The target was an MmcQ/YjbR family DNA-binding protein from a Candidatus Bathyarchaeota archaeon.

Target sequence: MKTTTKKAKLIKIDPRFERVAADYTGDPSVKRGRMFSSENVLSVNGKIFAMLNKGRFVLKLPKERVDQLVSQRLGLNWGPGPRRLMKEWVAIESTKPSWVELAREAYEFVKEPRS

Starting nanobody binder, numbered sequentially along the chain: QVQLQESGGGLVQAGGSLRLSCAASERISSFNTMGWFRQGPGKEREFAAAIVIELDLTYYADSVKGRFTISRDNDKNTVYLQMNSLKPDDTAVYYCAALPLGHFAYDGNPKDFAYWGQGTQVTVSS

Structure prediction before any mutation:
Amino acid sequence: MKTTTKKAKLIKIDPRFERVAADYTGDPSVKRGRMFSSENVLSVNGKIFAMLNKGRFVLKLPKERVDQLVSQRLGLNWGPGPRRLMKEWVAIESTKPSWVELAREAYEFVKEPRS
Amino acid sequence: QVQLQESGGGLVQAGGSLRLSCAASERISSFNTMGWFRQGPGKEREFAAAIVIELDLTYYADSVKGRFTISRDNDKNTVYLQMNSLKPDDTAVYYCAALPLGHFAYDGNPKDFAYWGQGTQVTVSS
Repeated sequence: MKTTTKKAKLIKIDPRFERVAADYTGDPSVKRGRMFSSENVLSVNGKIFAMLNKGRFVLKLPKERVDQLVSQRLGLNWGPGPRRLMKEWVAIESTKPSWVELAREAYEFVKEPRS
Repeated sequence: QVQLQESGGGLVQAGGSLRLSCAASERISSFNTMGWFRQGPGKEREFAAAIVIELDLTYYADSVKGRFTISRDNDKNTVYLQMNSLKPDDTAVYYCAALPLGHFAYDGNPKDFAYWGQGTQVTVSS
């Protein structure tokens, strides 16, 4: 077994994301990874449902749920740029909502087949 | 079979620009990630740039950050690499690569990518 290269870049550990990821270790449809030594991601059946992006907890949720979280000032619409905000993605800014529970919502939303 | 076809390579003077194109034989939404790798003379293939298709998130090797820009056109099933401020060290064969849904590219390792183009030569003269 090779033990090289992990020390070439610092890997930031976020304990709250680790608690989220732990819920899925027994689910073979869920894969955890890092994208380009940067984002920590969780995917189900090939689709990302949760990630850490620039230190923020980002989730894919139904539009209505995203709107609710934003209206409650618990999160912000998320996208790759300020003019590219996505309707079903939210970045969680508050510590009040449970990341574990939100991730479960996102998992169930993304896991369902789309026709 | 998924096919990737690069174009746009050529000879350019240092400081110049080129735009590479990678046309895919199917919709790019069928991939998690598309990207560009390059292989200079006597060197191993190395990561240059990538785009995570669903999220439009982009990543760059440190050696090209600020000079290269990856983008995509869904309607043309094409990913682009705009290369500005080119240096002789950028001379390489540039390869387009893609990763199917359900797979990740952890560190931009070429071994993580499933589909490859044949490459296009970029030569930067001083």

All structures and binding effects described here were computed, and none was measured.

## Mutant 1: L55Y

The L55Y mutant was predicted to be severely detrimental to binding. In the starting design, Leu55 of the binder's CDR2 loop lay against a hydrophobic cluster formed by target Ile48, Met51, Trp78 and Trp89. With tyrosine there, the binder could not be placed reliably on the target. A plausible inference is that the cluster accommodated a branched aliphatic side chain better than a longer, rigid ring with a polar tip. The starting design remained the running best.

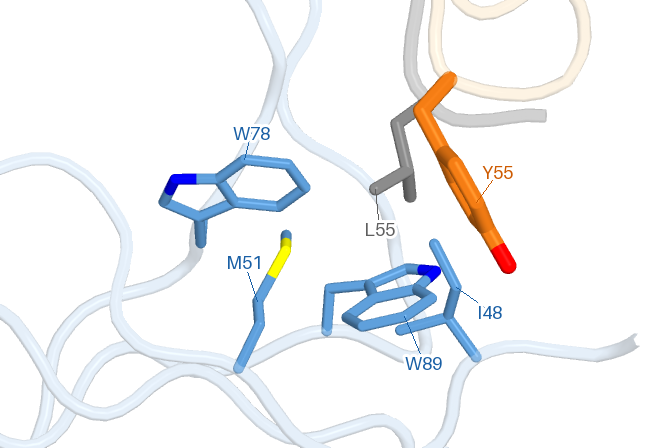
L55Y, with the old side chain in gray, the new one in orange, and target Ile48, Met51, Trp78 and Trp89 in blue. Only one of the repeated predictions is pictured each time, with dashes for its possible hydrogen bonds; only those that persist from model to model count as bonds in the text.

## Mutant 2: G102S and F113Y

The predicted effect of G102S with F113Y, both in CDR3, was much weaker binding. The backbone of binder Gly102 had hydrogen-bonded to target Lys31, a residue that serine only grazed. Binder Phe113 had brushed target Phe36, whereas tyrosine made no lasting contact.

Elsewhere, binder Asp56 left target Pro80, and binder Ala105 lost its backbone hydrogen bond with target Phe36. These losses suggested a shift in how the loops sat, though neither mutation could be blamed alone. Both were dropped.

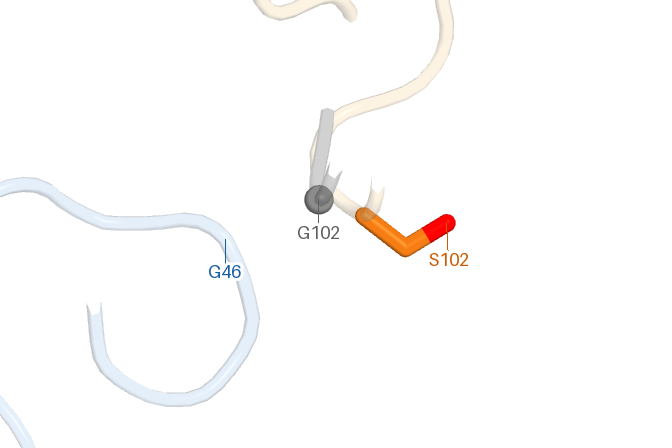
G102S beside target Gly46.

## Mutant 3: D56S

Modelled engagement of the target waned with D56S. This CDR2 position rested on target Pro80 both before and after the change, so the contacts did not explain the decline. Aspartate was retained.

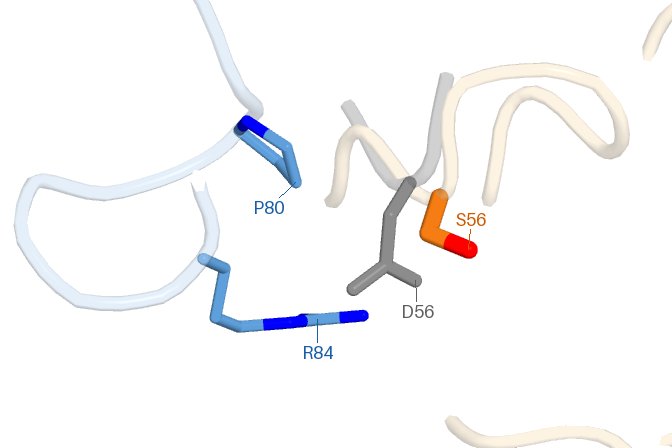
D56S with target Pro80 and Arg84.

## Mutant 4: L55R and Y59I

For L55R combined with Y59I, the direction of predicted binding was steeply downward. In CDR2, Leu55 had occupied the target's hydrophobic cluster, while Tyr59 had leaned on target Phe36 and Glu39. The mutant gave no dependable binding geometry. Burying a charge among nonpolar side chains is generally costly, and losing an aromatic ring may have added to the penalty, but the two effects were not separated. The running best was unchanged.

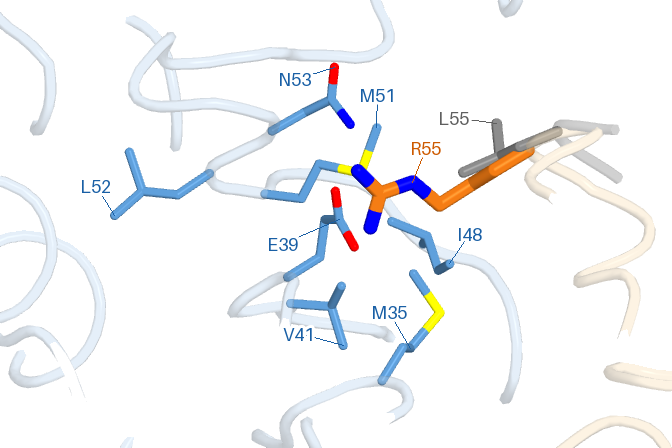
L55R laid onto the earlier design's pose, near target residues including Met35, Val41, Ile48 and Met51.

## Mutant 5: L55A

The computed interaction with the target suffered greatly from L55A. Again no trustworthy arrangement of the complex emerged. Alanine kept the nonpolar character of leucine but presumably could not reach across target Ile48, Met51, Trp78 and Trp89. Taken with tyrosine and arginine, it suggested that this site selected for size and shape as well as hydrophobicity. The binder kept Leu55.

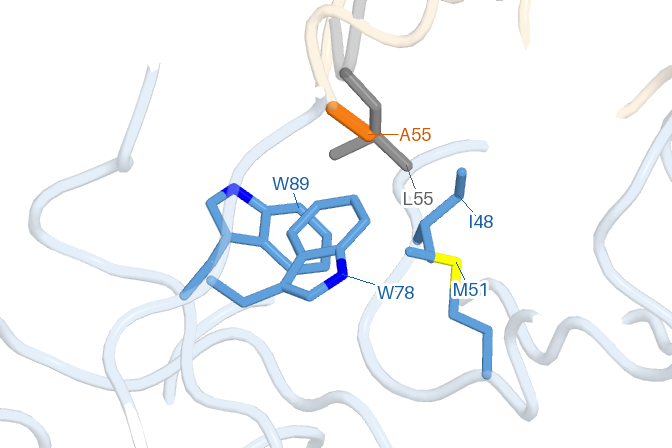
L55A among target Ile48, Met51, Trp78 and Trp89.

## Mutant 6: G102A

With G102A applied to the binder, binding was expected to go down. The backbone hydrogen bond to target Lys31 disappeared, as it had in the serine mutant, and alanine made only glancing contact with target Lys31 and Gly46. The added methyl group may have disturbed the CDR3 backbone while offering nothing in return. Glycine stayed.

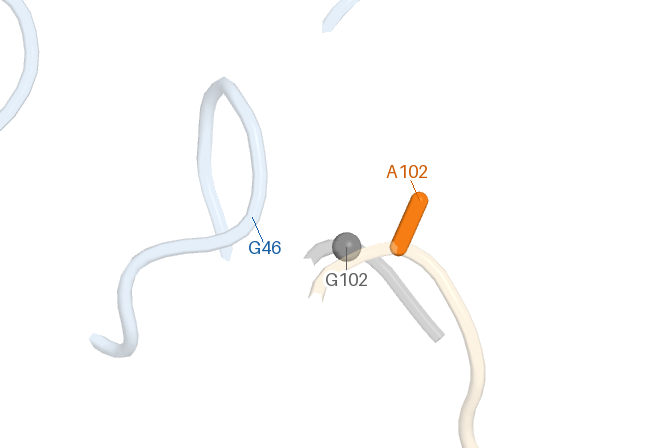
G102A next to target Gly46.

## Mutant 7: L57M

The predicted verdict on L57M was that it benefited binding. In CDR2, Leu57 had touched target Trp78, whereas the longer, more flexible methionine spanned both Trp78 and Pro80. This broader nonpolar contact probably contributed to the gain.

Neighbouring contacts also changed. Binder Val52 reached target Phe36, and binder Tyr59 gained a hydrogen bond to target Ser37. Binder Glu54 exchanged its salt bridge with target Lys60 for packing against Lys47, and binder Asp56 came away from target Pro80. The L57M mutant became the running best.

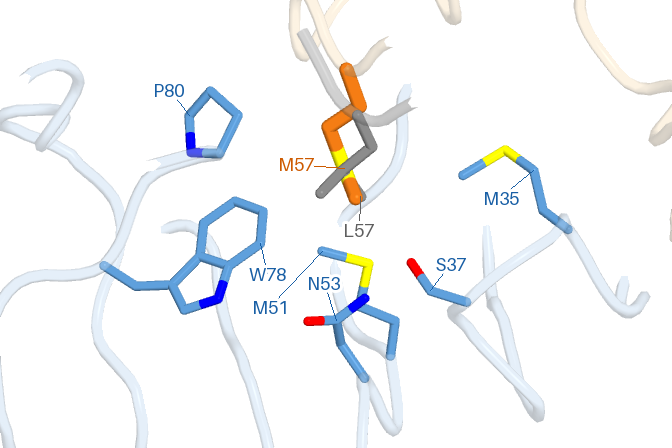
L57M with surrounding target residues, including Met35, Ser37, Trp78 and Pro80.

## Mutant 8: D56E and Y106F

The expected effect of D56E with Y106F was far weaker binding. In the running best, binder Asp56 formed a salt bridge with target Arg84, which glutamate preserved while adding packing. In CDR3, Phe106 still lay against target Arg34 but lacked the backbone hydrogen bond that Tyr106 had made with target Phe36.

Binder Val52 also lost target Phe36, and binder Glu54 returned to target Lys60, giving up Lys47 and a hydrogen bond to the Ile48 backbone. New packing of binder Leu55 on target Met86 and a salt bridge from binder Asp107 to target Arg34 evidently did not compensate. The cause could not be assigned to either mutation, and neither was kept.

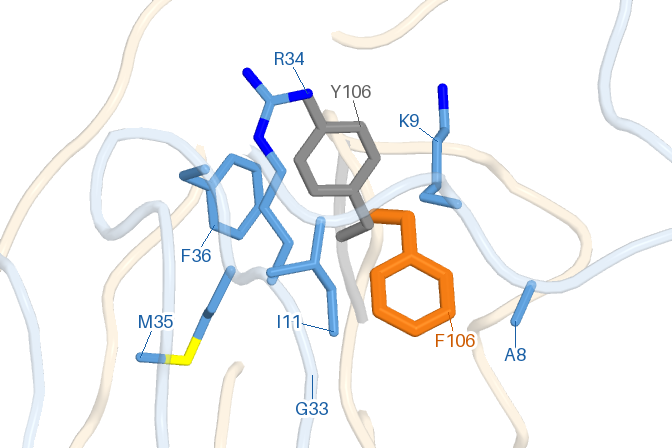
Y106F near target residues including Gly33, Arg34, Met35 and Phe36.

## Mutant 9: V52I and E54Q

Predicted engagement of the target intensified with the CDR2 pair V52I and E54Q. Isoleucine kept valine's contacts with target Met35 and Phe36, bringing a little more nonpolar bulk. Glutamine retained glutamate's contact with target Lys47 and its hydrogen bond to the Ile48 backbone, and added packing on Ile48 and a hydrogen bond to the Gly46 backbone.

An amide can donate as well as accept hydrogen bonds, which may suit this stretch of target backbone, although the share of each mutation was unresolved. Both joined L57M in the running best.

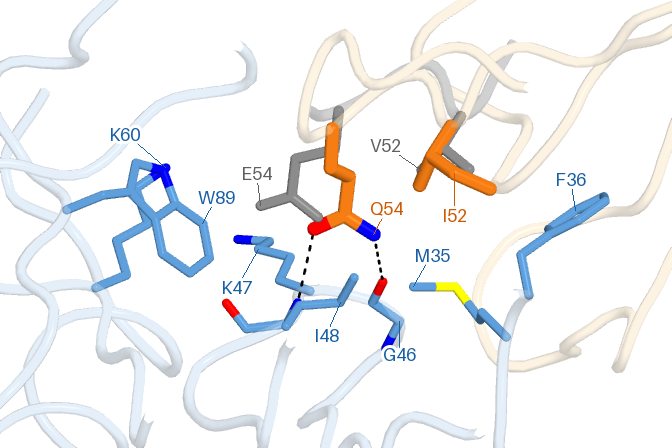
E54Q and V52I with target residues including Met35, Phe36, Gly46, Lys47 and Ile48.

## Mutant 10: Q54M and L101Q

For Q54M with L101Q, predicted binding moved sharply downward. Methionine could not reproduce the side-chain hydrogen bonds of binder Gln54 to target Gly46 and Ile48, and glutamine put a polar group where Leu101 of CDR3 had covered target Gly46. Either change might have mattered, but the modelled complex was too uncertain to show new contacts. The pair was discarded.

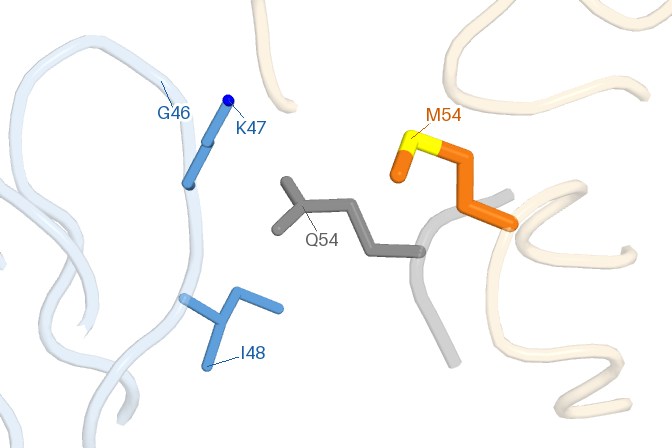
Q54M alongside target Gly46, Lys47 and Ile48.

## Mutant 11: D56F

The computed interaction with the target was essentially unaffected by D56F. The salt bridge to target Arg84 gave way to packing of the phenyl ring against the same residue. Aromatic rings often associate favorably with arginine, so one contact may have replaced the other, and a negative charge appeared dispensable here. The running best kept Asp56.

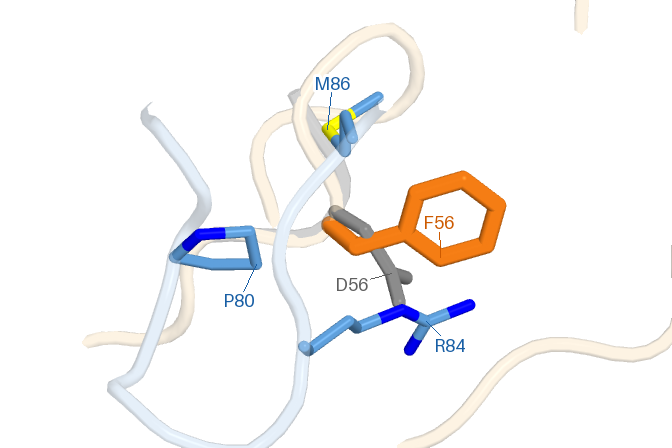
D56F with target Pro80, Arg84 and Met86.

## Mutant 12: A105T and Y106R

The CDR3 mutant carrying A105T and Y106R was predicted to be beneficial. Binder Ala105 had by now only skimmed target Arg34, Met35 and Phe36, whereas threonine settled against Phe36. Arginine preserved tyrosine's packing on target Arg34 and its backbone hydrogen bond with Phe36, but lost a hydrogen bond to Arg34 and brought two positive charges close together.

Better packing by threonine may have outweighed that repulsion, though neither mutation was tried alone. Both entered the running best.

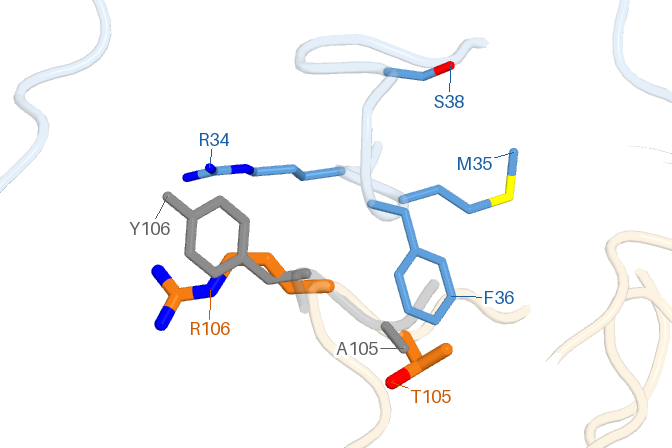
Y106R and A105T with target Arg34, Met35, Phe36 and Ser38.

## Mutant 13: T105I and D107E

With T105I and D107E applied to CDR3, binding was expected to fall a long way. Isoleucine lay against target Phe36 as threonine had, and glutamate, like aspartate, scarcely reached that ring. Both side chains grew, but the contacts offered no explanation for so large a loss. Neither mutation was carried forward.

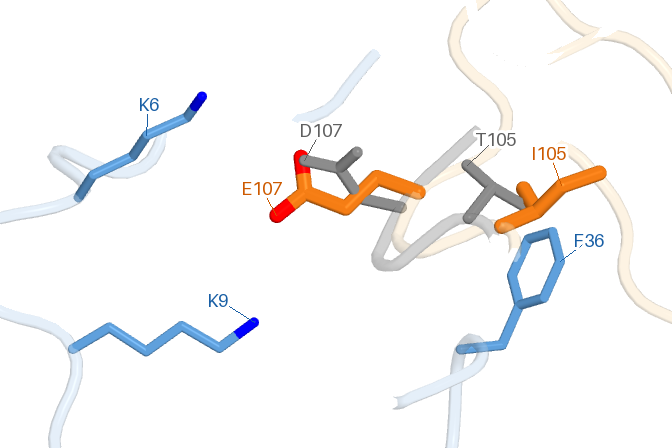
T105I and D107E with target Lys6, Lys9 and Phe36.

## Mutant 14: G102D

G102D was predicted to leave binding neither appreciably stronger nor weaker. In the running best, Gly102 made only faint contact with target Lys31, Ser43 and Gly46. Aspartate recovered the backbone hydrogen bond to Lys31 and added a salt bridge to it. These may have offset a cost of replacing glycine that serine and alanine, in an earlier background, had not. The running best stayed as it was.

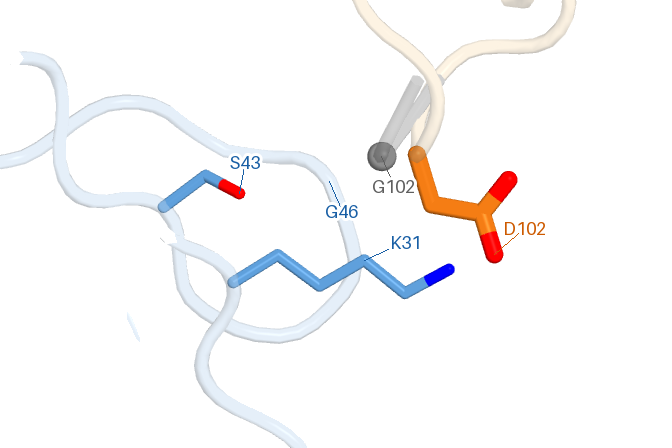
G102D with target Lys31, Ser43 and Gly46.

## Mutant 15: Q54E and T105S

Modelled engagement of the target persisted almost unchanged with Q54E and T105S. Glutamate lost the hydrogen bond to target Gly46, kept the contacts with Lys47 and Ile48, and gained a salt bridge with Lys60. Serine gave up threonine's packing on target Phe36 for marginal contact. Gains and losses may have balanced, which cautioned against treating either original residue as essential. Neither mutation was adopted.

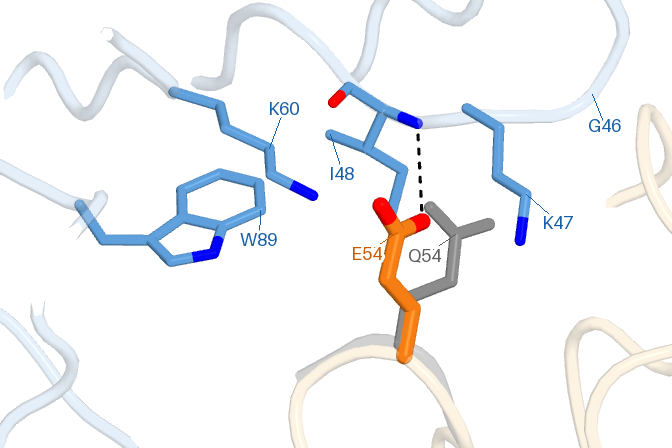
Q54E with target Gly46, Lys47, Ile48, Lys60 and Trp89.

## The resulting design and the target's preferences

The best design overall was mutant 12, carrying V52I, E54Q, L57M, A105T and Y106R. It was predicted to bind far better than the starting design, and its interface was modelled with confidence.

Final sequence: QVQLQESGGGLVQAGGSLRLSCAASERISSFNTMGWFRQGPGKEREFAAAIIIQLDMTYYADSVKGRFTISRDNDKNTVYLQMNSLKPDDTAVYYCAALPLGHFTRDGNPKDFAYWGQGTQVTVSS

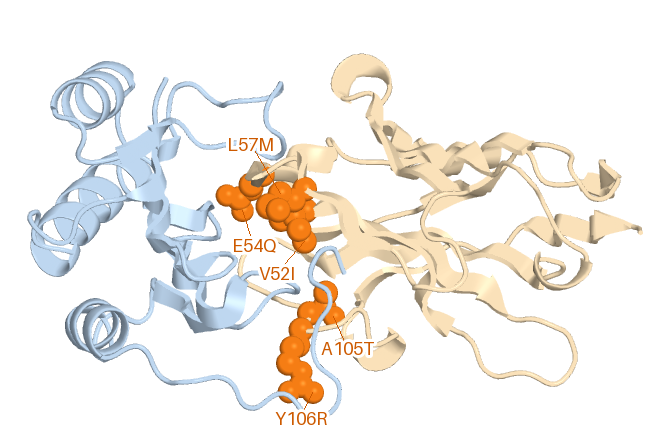
The whole final complex, with the target in pale blue, the binder in pale orange and the side chains that differ from the start as orange spheres.

The predictions favored a binder that covered two nonpolar regions of the target. At one, binder Leu55 fitted against target Ile48, Met51, Trp78 and Trp89, while the flexible binder Met57, the only gain traced to a single mutation, spanned target Trp78 and Pro80. At the other, binder Phe47, Ala50, Ile52, Tyr59 and Thr105 surrounded target Phe36, and the binder's aromatic Phe104 covered target Lys31 to Gly33, Met35 and Val41.

Around these regions, the predictions favored a hydrogen-bonding side chain at binder position 54 facing the target Ile48 backbone, aspartate or phenylalanine at 56 against target Arg84, and a backbone hydrogen bond from 106 to target Phe36. At binder position 102 they accepted glycine or aspartate. They disfavored every tested replacement of binder Leu55, as well as D56S and G102A. The pairs G102S with F113Y, D56E with Y106F, Q54M with L101Q, and T105I with D107E were strongly disfavored, so even conservative-looking changes could carry a large predicted cost.